# Nanobody design against the pilus assembly protein HicB

Target sequence, bacterial HicB (possibly a single domain): MKPEDRYHRFVRWSDEDQCYIGYCPDLYFGGTCHGEQEEATYAELCSIVRDEIAHRLAKGEVLPKPAVRATRDLDFAAA

Starting nanobody (VHH) sequence: DVQLQASGGGSVQAGGSLRLSCVASQNDVFIYLWGWYRQVPGSQRERVALIDLRSASYAGSVEGRFTISRDNAKNSIYLQMNNLKPEDSAVYYCRAGVLGEYWGQGTQVTVSS

Here is the predicted structure of the unmutated complex.
Amino acid sequence: MKPEDRYHRFVRWSDEDQCYIGYCPDLYFGGTCHGEQEEATYAELCSIVRDEIAHRLAKGEVLPKPAVRATRDLDFAAA
Amino acid sequence: DVQLQASGGGSVQAGGSLRLSCVASQNDVFIYLWGWYRQVPGSQRERVALIDLRSASYAGSVEGRFTISRDNAKNSIYLQMNNLKPEDSAVYYCRAGVLGEYWGQGTQVTVSS
Repeated sequence: MKPEDRYHRFVRWSDEDQCYIGYCPDLYFGGTCHGEQEEATYAELCSIVRDEIAHRLAKGEVLPKPAVRATRDLDFAAA
Repeated sequence: DVQLQASGGGSVQAGGSLRLSCVASQNDVFIYLWGWYRQVPGSQRERVALIDLRSASYAGSVEGRFTISRDNAKNSIYLQMNNLKPEDSAVYYCRAGVLGEYWGQGTQVTVSS
């Protein structure tokens, strides 16, 4: 298991920005990267997260506890 | 909460230049993705530029004329607008993290012929 495996990462399309945006909410406020292609944006996101974790560990920092998890929108299911 | 202050707008003749600034008041998180947007009254808000740590992207109508940049030490981004045209007249807004629906007051840019 790699250190970054503990952190949920995802990519979503943004209508306002007309591109994909990558997120890792345990580590970053809001979006982290963007791109025209979903899979490439996810790869970029993973690279950014790996670099961040490597930097923090090299400095002896304690990593955040992973708190973000997938949830289902129950209101969507009821509609 | 992240509070944003956009500034640097004004009036300029066509062909001129302006530089917009946006500063975030919150220092306890890194903000990696920022955007500039603009809106003419009665129209939908348009994305002008995005910047993350590794790349920037632009709306086609401004590419080659506008440049987004960032200063992480100041929690700030900038928009250098060159060769301005009357159709660039709008209220310009910035967003940090491209989250939420808060847009603030923005800064007015007016380009006269």

The site on HicB spans strand residues such as I21, Y23 and T32 to H34, a loop carrying Y28, F29, G30 and G31, and two acidic regions: E16 and D17 in another loop, and E44, D51 and E52 on a helix. Numbering is sequential along each chain, with no antibody scheme applied.

All structures and binding effects described here are computed, not measured. Each mutant is built on and compared with the parent, the best design at that point.

## 1. L33S

The binder with L33S is predicted to bind far less avidly than the parent, here the starting design. L33 in CDR1 rests against target I21, G31 and H34, and the mutant cannot be placed reliably on the target. A small, polar serine probably cannot replace that hydrophobic packing. L33 stays.

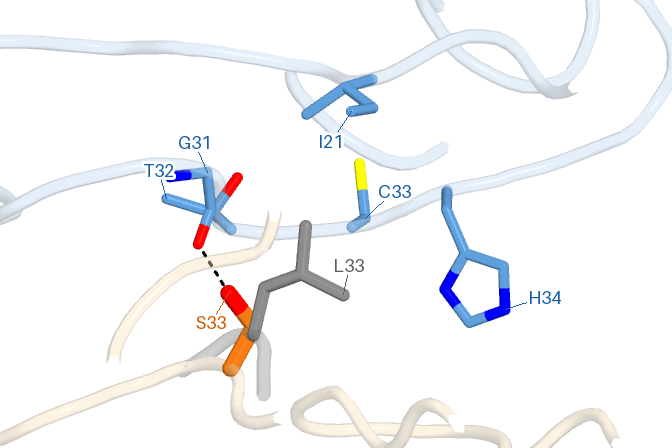
L33S near target I21, G31 and H34, with the old side chain gray, the new one orange and target residues blue. Dashes in these pictures mark polar contacts in a single prediction; the discussion ignores those that don't recur across predictions.

## 2. V98Y/L99R

The V98Y/L99R mutant is a predicted hit comparable to the parent. In CDR3, Y98 keeps valine's contact with target I21 and adds packing and a hydrogen bond to target D17. R99 still touches target F29 but leaves G30, and binder W103 loses target E16. Gains and losses may cancel, and neither change is kept.

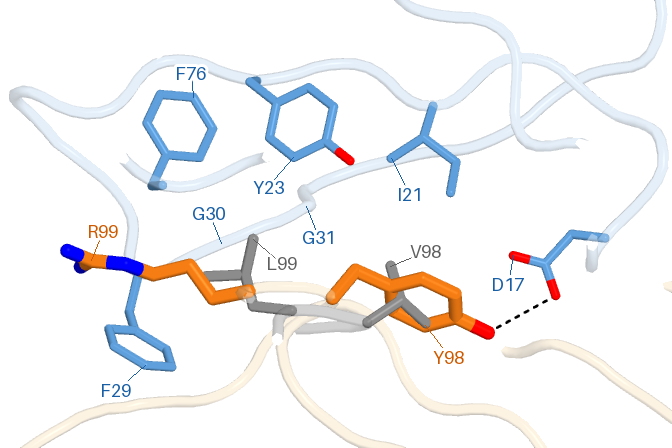
V98Y/L99R beside target D17, I21, F29 and G30.

## 3. A96M

Swapped into the parent, A96M leaves predicted binding about the same. A96 in CDR3 only grazes target F29, and methionine finds no stable partner. Elsewhere, binder R95 gains a salt bridge to target D17 and binder L99 reaches target Y23, while binder V2 leaves target F29. The larger side chain seems to offer little, and the parent stands.

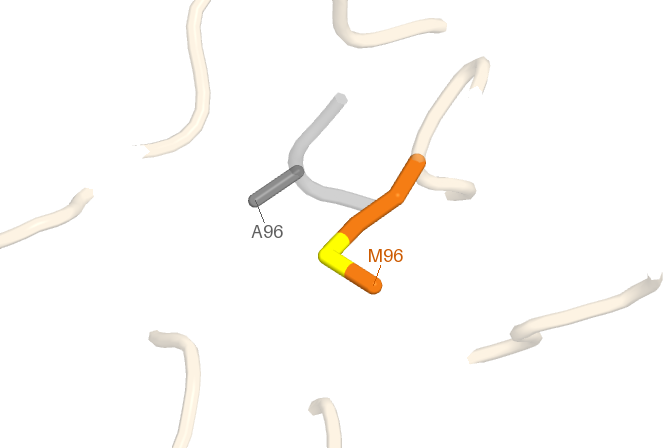
A96M, with no target residue near enough to draw.

## 4. L33R/L50V

The binder with L33R/L50V is expected to bind far less avidly than the parent. L33 lies against target I21, G31 and H34, and L50 in CDR2 against target D17 and H34. No dependable binding mode emerges for the mutant. As with serine, losing the leucine at 33 is a plausible cause, though L50V may contribute. Both changes are dropped.

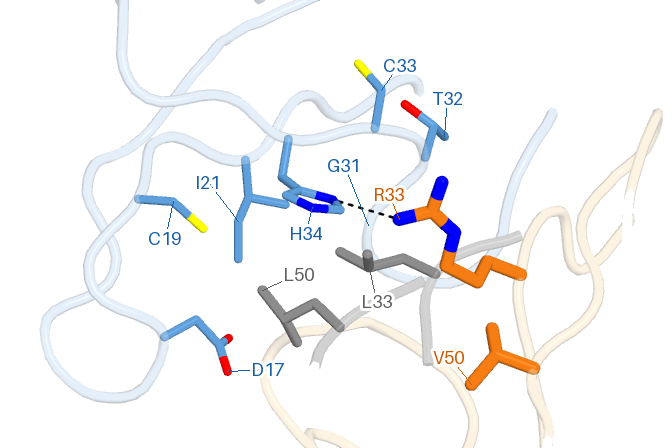
L33R/L50V near target D17, I21, G31 and H34.

## 5. F30L/S55R

The F30L/S55R mutant is a stronger predicted hit than the parent. F30 in CDR1 hardly meets target F29, whereas L30 packs against target Y28 and makes a backbone-to-backbone hydrogen bond with F29. In CDR2, R55 turns serine's marginal contact with target H34 into packing and a hydrogen bond to its backbone.

Binder I31 also gains target F29, and binder D52 and L53 engage target T32, while binder Y32 and L33 lose their packing with target T32 and H34, respectively. Either change could drive the gain, and both enter the new parent.

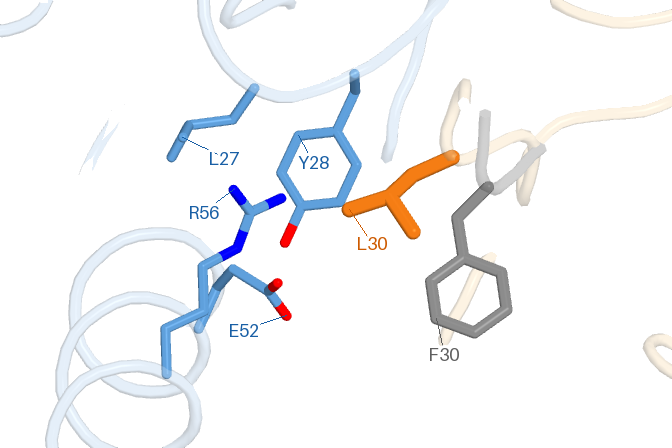
F30L beside target L27, Y28, E52 and R56.

## 6. L99N

Introducing L99N does not appreciably alter predicted binding. L99 now only skims target Y23 and G30, and asparagine settles against G30. Binder L33 regains target H34, while binder D52 and L53 let go of target T32. The leucine apparently buries too little to be missed. The parent is retained.

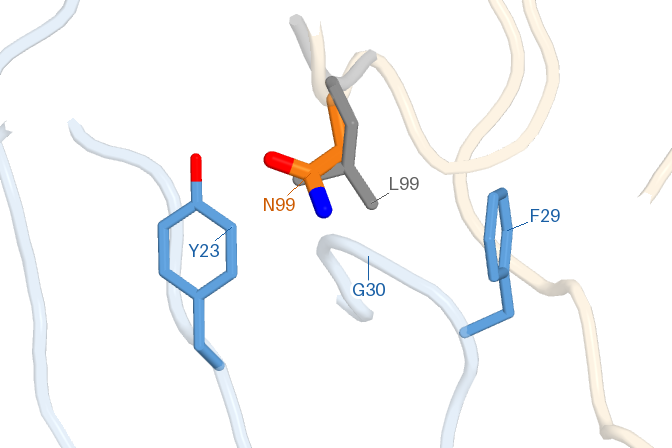
L99N near target Y23, F29 and G30.

## 7. Y32G/V98Y

The binder with Y32G/V98Y is predicted to bind more avidly than the parent. Glycine gives up most of Y32's contact with target Y28, while Y98 keeps target I21 and extends to Y23. Binder L30 reaches target E52, and binder L33 gains packing against target T32 and a backbone hydrogen bond with target G31. Binder I31 and D52 lose some packing.

Removing the ring may let CDR1 lie closer to the target's backbone. V98Y brings no gain alongside L99R in an earlier parent, but neither change is tested alone. Both are carried forward.

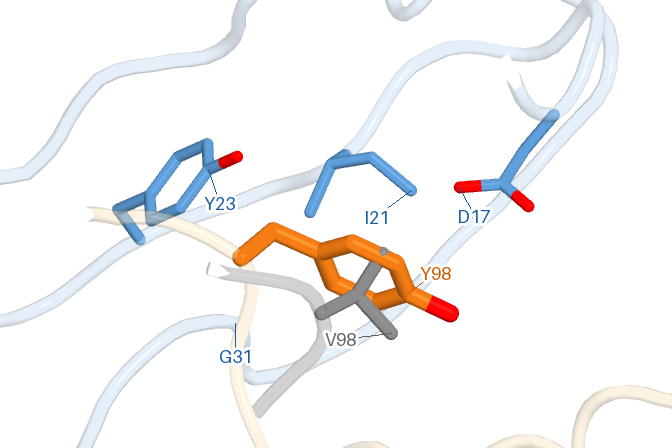
V98Y among target D17, I21, Y23 and G31.

## 8. V29E

The V29E mutant is modelled as a hit comparable to the parent. Valine and glutamate at this CDR1 position both lean on target F29, and other contacts hold. Glutamate's methylene groups may supply the packing while its charge stays in solvent. The parent keeps V29.

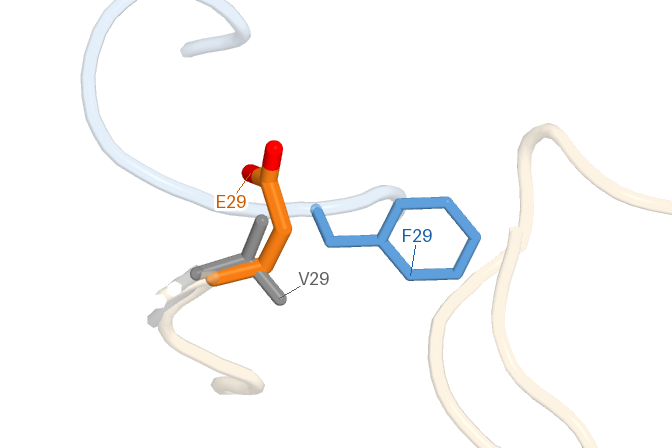
V29E next to target F29.

## 9. G32Q/L53W

Placed in the parent, G32Q/L53W severely impairs predicted binding. Q32 packs against target Y28 and T32, which glycine only brushes. In CDR2, W53 gives up leucine's contact with target Y28 and scarcely reaches T32, and binder L30 loses target E52. Added bulk at either position could disturb the fit around target Y28. Neither change is kept.

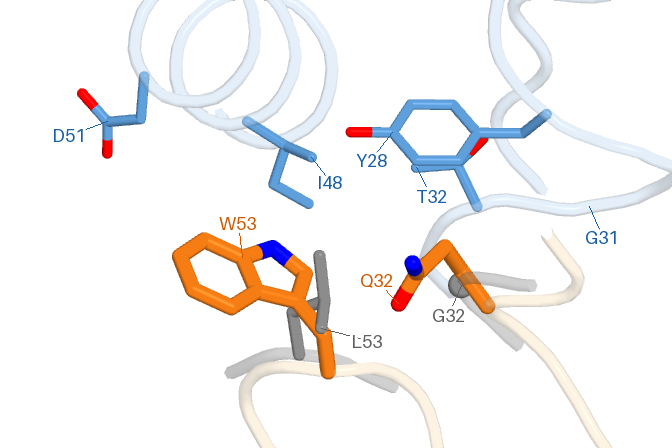
G32Q/L53W near target Y28, T32 and I48.

## 10. A56T/G97D

The binder with A56T/G97D is expected to bind less avidly than the parent. Position 56 in CDR2 stays at the fringe of target H34. In CDR3, G97 has only faint contacts with target F29 to G31, whereas D97 hydrogen-bonds to target Y23 and the G31 backbone but sits near the like charge of target D17.

Binder D52 and L53 gain contacts, yet binder L30 loses target F29 and E52, and binder L33 loses target T32. Repulsion and a loosened CDR1 may outweigh the new bonds. The parent stands.

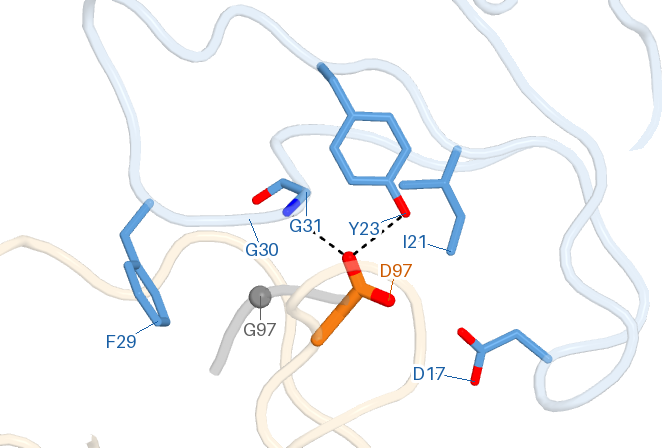
G97D beside target D17, Y23 and G31.

## 11. L30I

The L30I mutant is a weaker predicted hit than the parent. Isoleucine preserves the packing against target Y28 and the backbone bond with F29, but misses target E52. Binder L33 also loses target T32, while binder D52 gains packing against target H34. Branching closer to the backbone seems to suit this spot less well, so L30 stays.

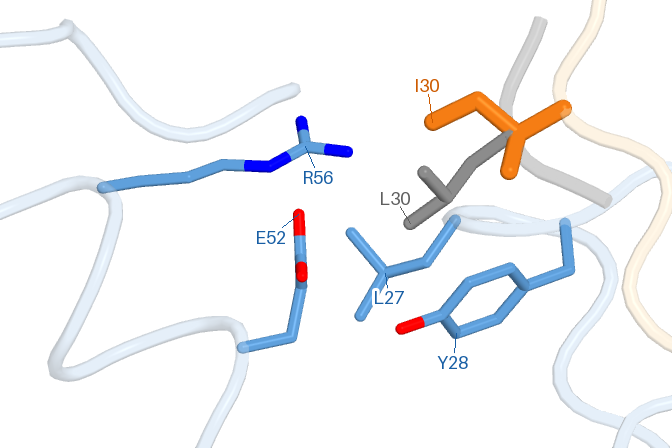
L30I near target L27, Y28, E52 and R56.

## 12. L33W/L53W

Swapped into the parent, L33W/L53W greatly weakens predicted binding. L33 sits among target I21, G31, T32 and H34, and L53 rests on target Y28. The mutant yields no trustworthy complex, so crowding by the indole rings is only an inference, and the two changes cannot be separated. Both leucines remain.

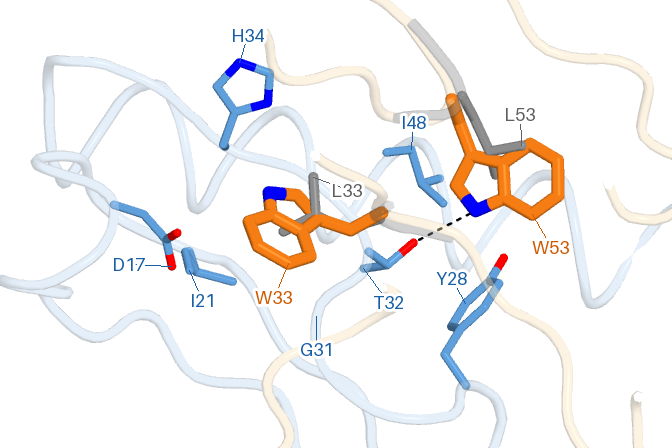
L33W/L53W among target I21, Y28, T32 and H34.

## 13. R54H/S57Y

The binder with R54H/S57Y is predicted to bind far less avidly than the parent. R54 in CDR2 reaches the target helix, forming salt bridges with E44 and D51 and a hydrogen bond to S47. The shorter, mostly neutral histidine merely packs against target S47 and I48. Y57 loses serine's hydrogen bond to target H34.

Binder D52 also loses its bond to the target H34 backbone, and binder R47 and L50 stop packing against target D17. The missing polar contacts probably explain much of the drop. Both changes are discarded.

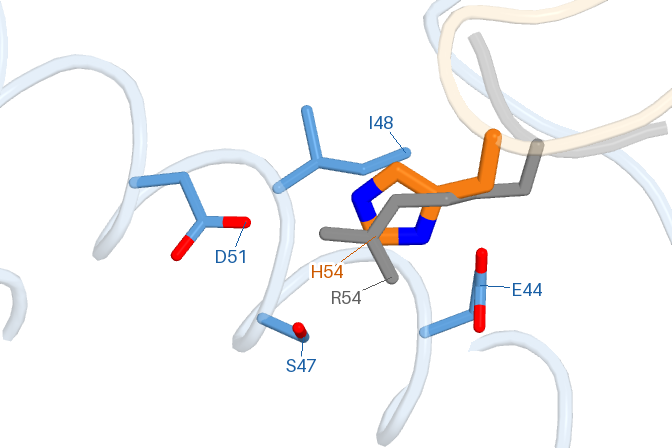
R54H facing target E44, S47, I48 and D51.

## 14. S57Q/G97L

The S57Q/G97L mutant is a far weaker predicted hit than the parent. Q57 keeps the hydrogen bond to target H34. L97 adds packing against target I21 and a backbone bond with target G31, where glycine makes little contact. Binder L50 loses target D17, but the contacts do not explain so large a drop. The parent is unchanged.

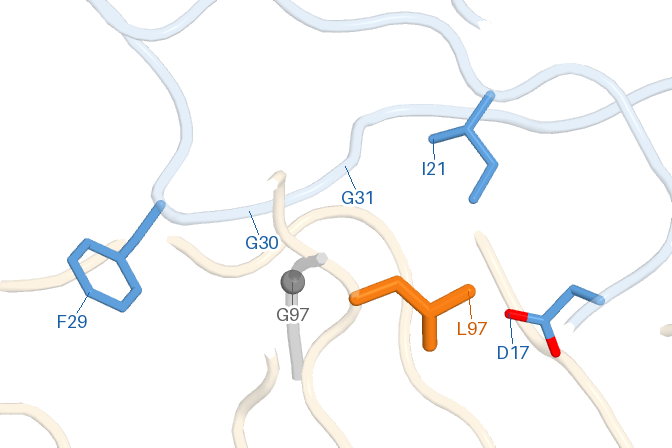
G97L near target D17, I21 and G31.

## 15. D52L/G97R

Introducing D52L/G97R sharply reduces predicted binding. D52 in CDR2 touches target C33 and hydrogen-bonds to both the side chain and backbone of target H34, bonds that a leucine side chain cannot make. Arginine may also be too large for G97's place beside target F29 to G31. The mutant has no reliable placement, so the cause remains open. Neither change is kept.

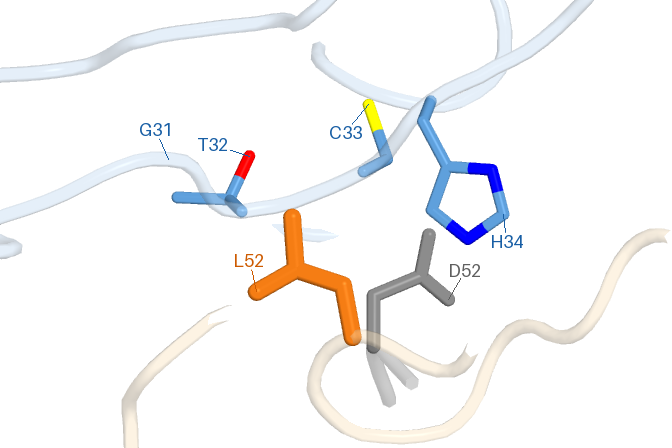
D52L beside target T32, C33 and H34.

## 16. L99E

The binder with L99E is expected to bind more avidly than the parent. L99 lies against target Y23, while glutamate instead hydrogen-bonds to target S14 and packs against target E16. Binder Y98 also gains target G30. The new contacts apparently outweigh the like charge of target E16, and neither asparagine nor arginine makes the S14 bond in earlier parents. L99E is carried forward.

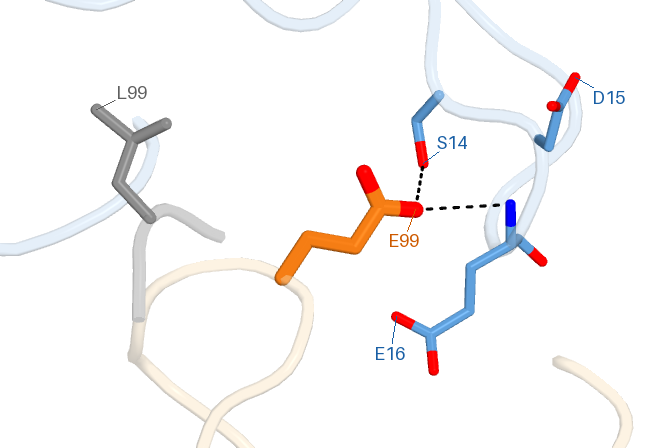
L99E near target S14, D15 and E16, with the old binder laid onto the new pose.

## 17. I31R/A96V

The I31R/A96V mutant is modelled as a far weaker hit than the parent. I31 in CDR1 only grazes target Y28 and F29, whereas R31 forms a salt bridge with target E52 and a backbone hydrogen bond to target T32. Position 96 remains marginal, and binder E99 gains target F29.

However, binder L30 loses its contacts with target Y28, F29 and E52. Arginine may displace this neighbor, although A96V could share the blame. Both changes are dropped.

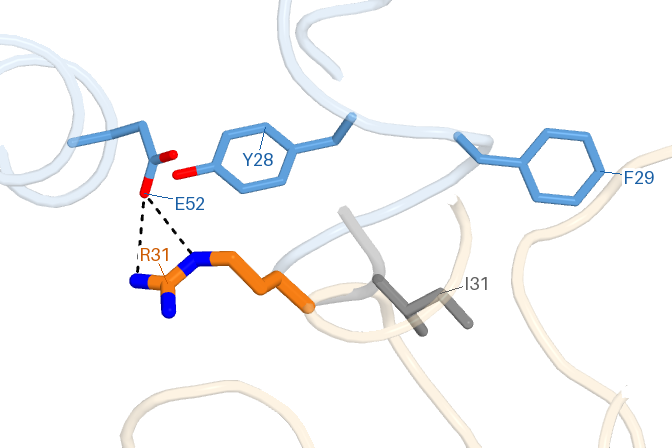
I31R beside target Y28, F29 and E52.

## 18. R55Q/Y98R

Placed in the parent, R55Q/Y98R leaves predicted binding about the same. Q55 preserves arginine's contacts with target H34 and adds a hydrogen bond to target E44. R98 trades packing against target Y23, F29 and G30 for salt bridges with target E16 and D17 and a hydrogen bond to S14. Binder E99 leaves target E16, while binder L53 and R54 gain contacts on the target helix. The trade appears even, and the parent is retained.

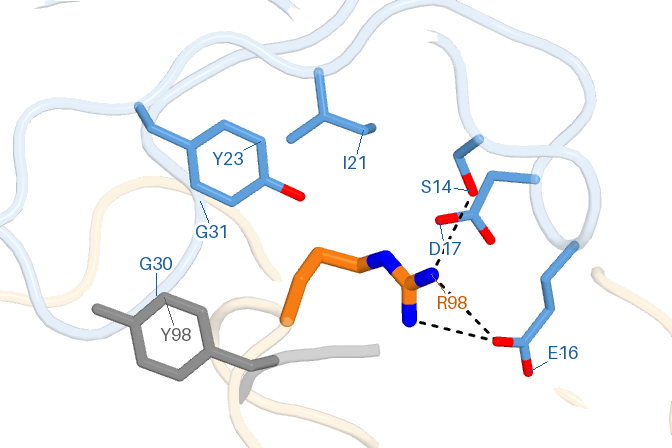
Y98R among target S14, E16, D17 and Y23.

## The final design

The best design is mutant 16, which carries F30L/Y32G/S55R/V98Y/L99E. It is predicted to bind far better than the starting nanobody, with a confidently modelled interface.

Final sequence: DVQLQASGGGSVQAGGSLRLSCVASQNDVLIGLWGWYRQVPGSQRERVALIDLRRASYAGSVEGRFTISRDNAKNSIYLQMNNLKPEDSAVYYCRAGYEGEYWGQGTQVTVSS

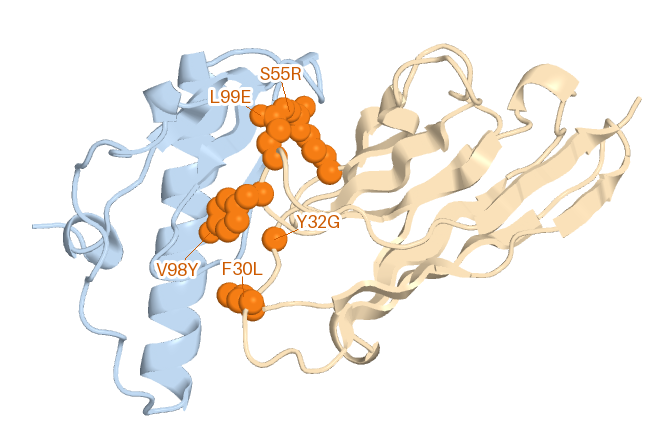
The whole final complex, with the target pale blue, the binder pale orange and side chains that differ from the start as orange spheres.

## What HicB wants from a binder

In CDR1, the predictions favor leucines at 30 and 33, with backbone hydrogen bonds to target F29 and G31. Binder L30 spans target Y28 and E52, and even isoleucine does worse. Binder L33 covers target I21, T32 and H34, and every mutant replacing it fares far worse. Glycine at 32 belongs to the favored arrangement, though its own contribution is not isolated.

In CDR2, they favor polar groups around target H34, supplied by D52, S57 and arginine or possibly glutamine at 55. Binder L53 provides hydrophobic contact with target Y28, and binder R54 brings a long, positive side chain to the acidic helix.

Binder R95 and framework residues Y37, R47 and W103 engage the target's E16/D17 loop, though none is varied. The predictions favor glutamate at 99, reaching target S14. Binder position 98 appears to accept either aromatic packing or salt bridges, and 29 tolerates glutamate.

The predictions argue against replacing G97, putting tryptophan at 53, or removing the polar contacts of D52 and R54, although all this evidence comes from paired changes. They also disfavor new salt bridges or hydrogen bonds that come at the cost of binder L30's contacts.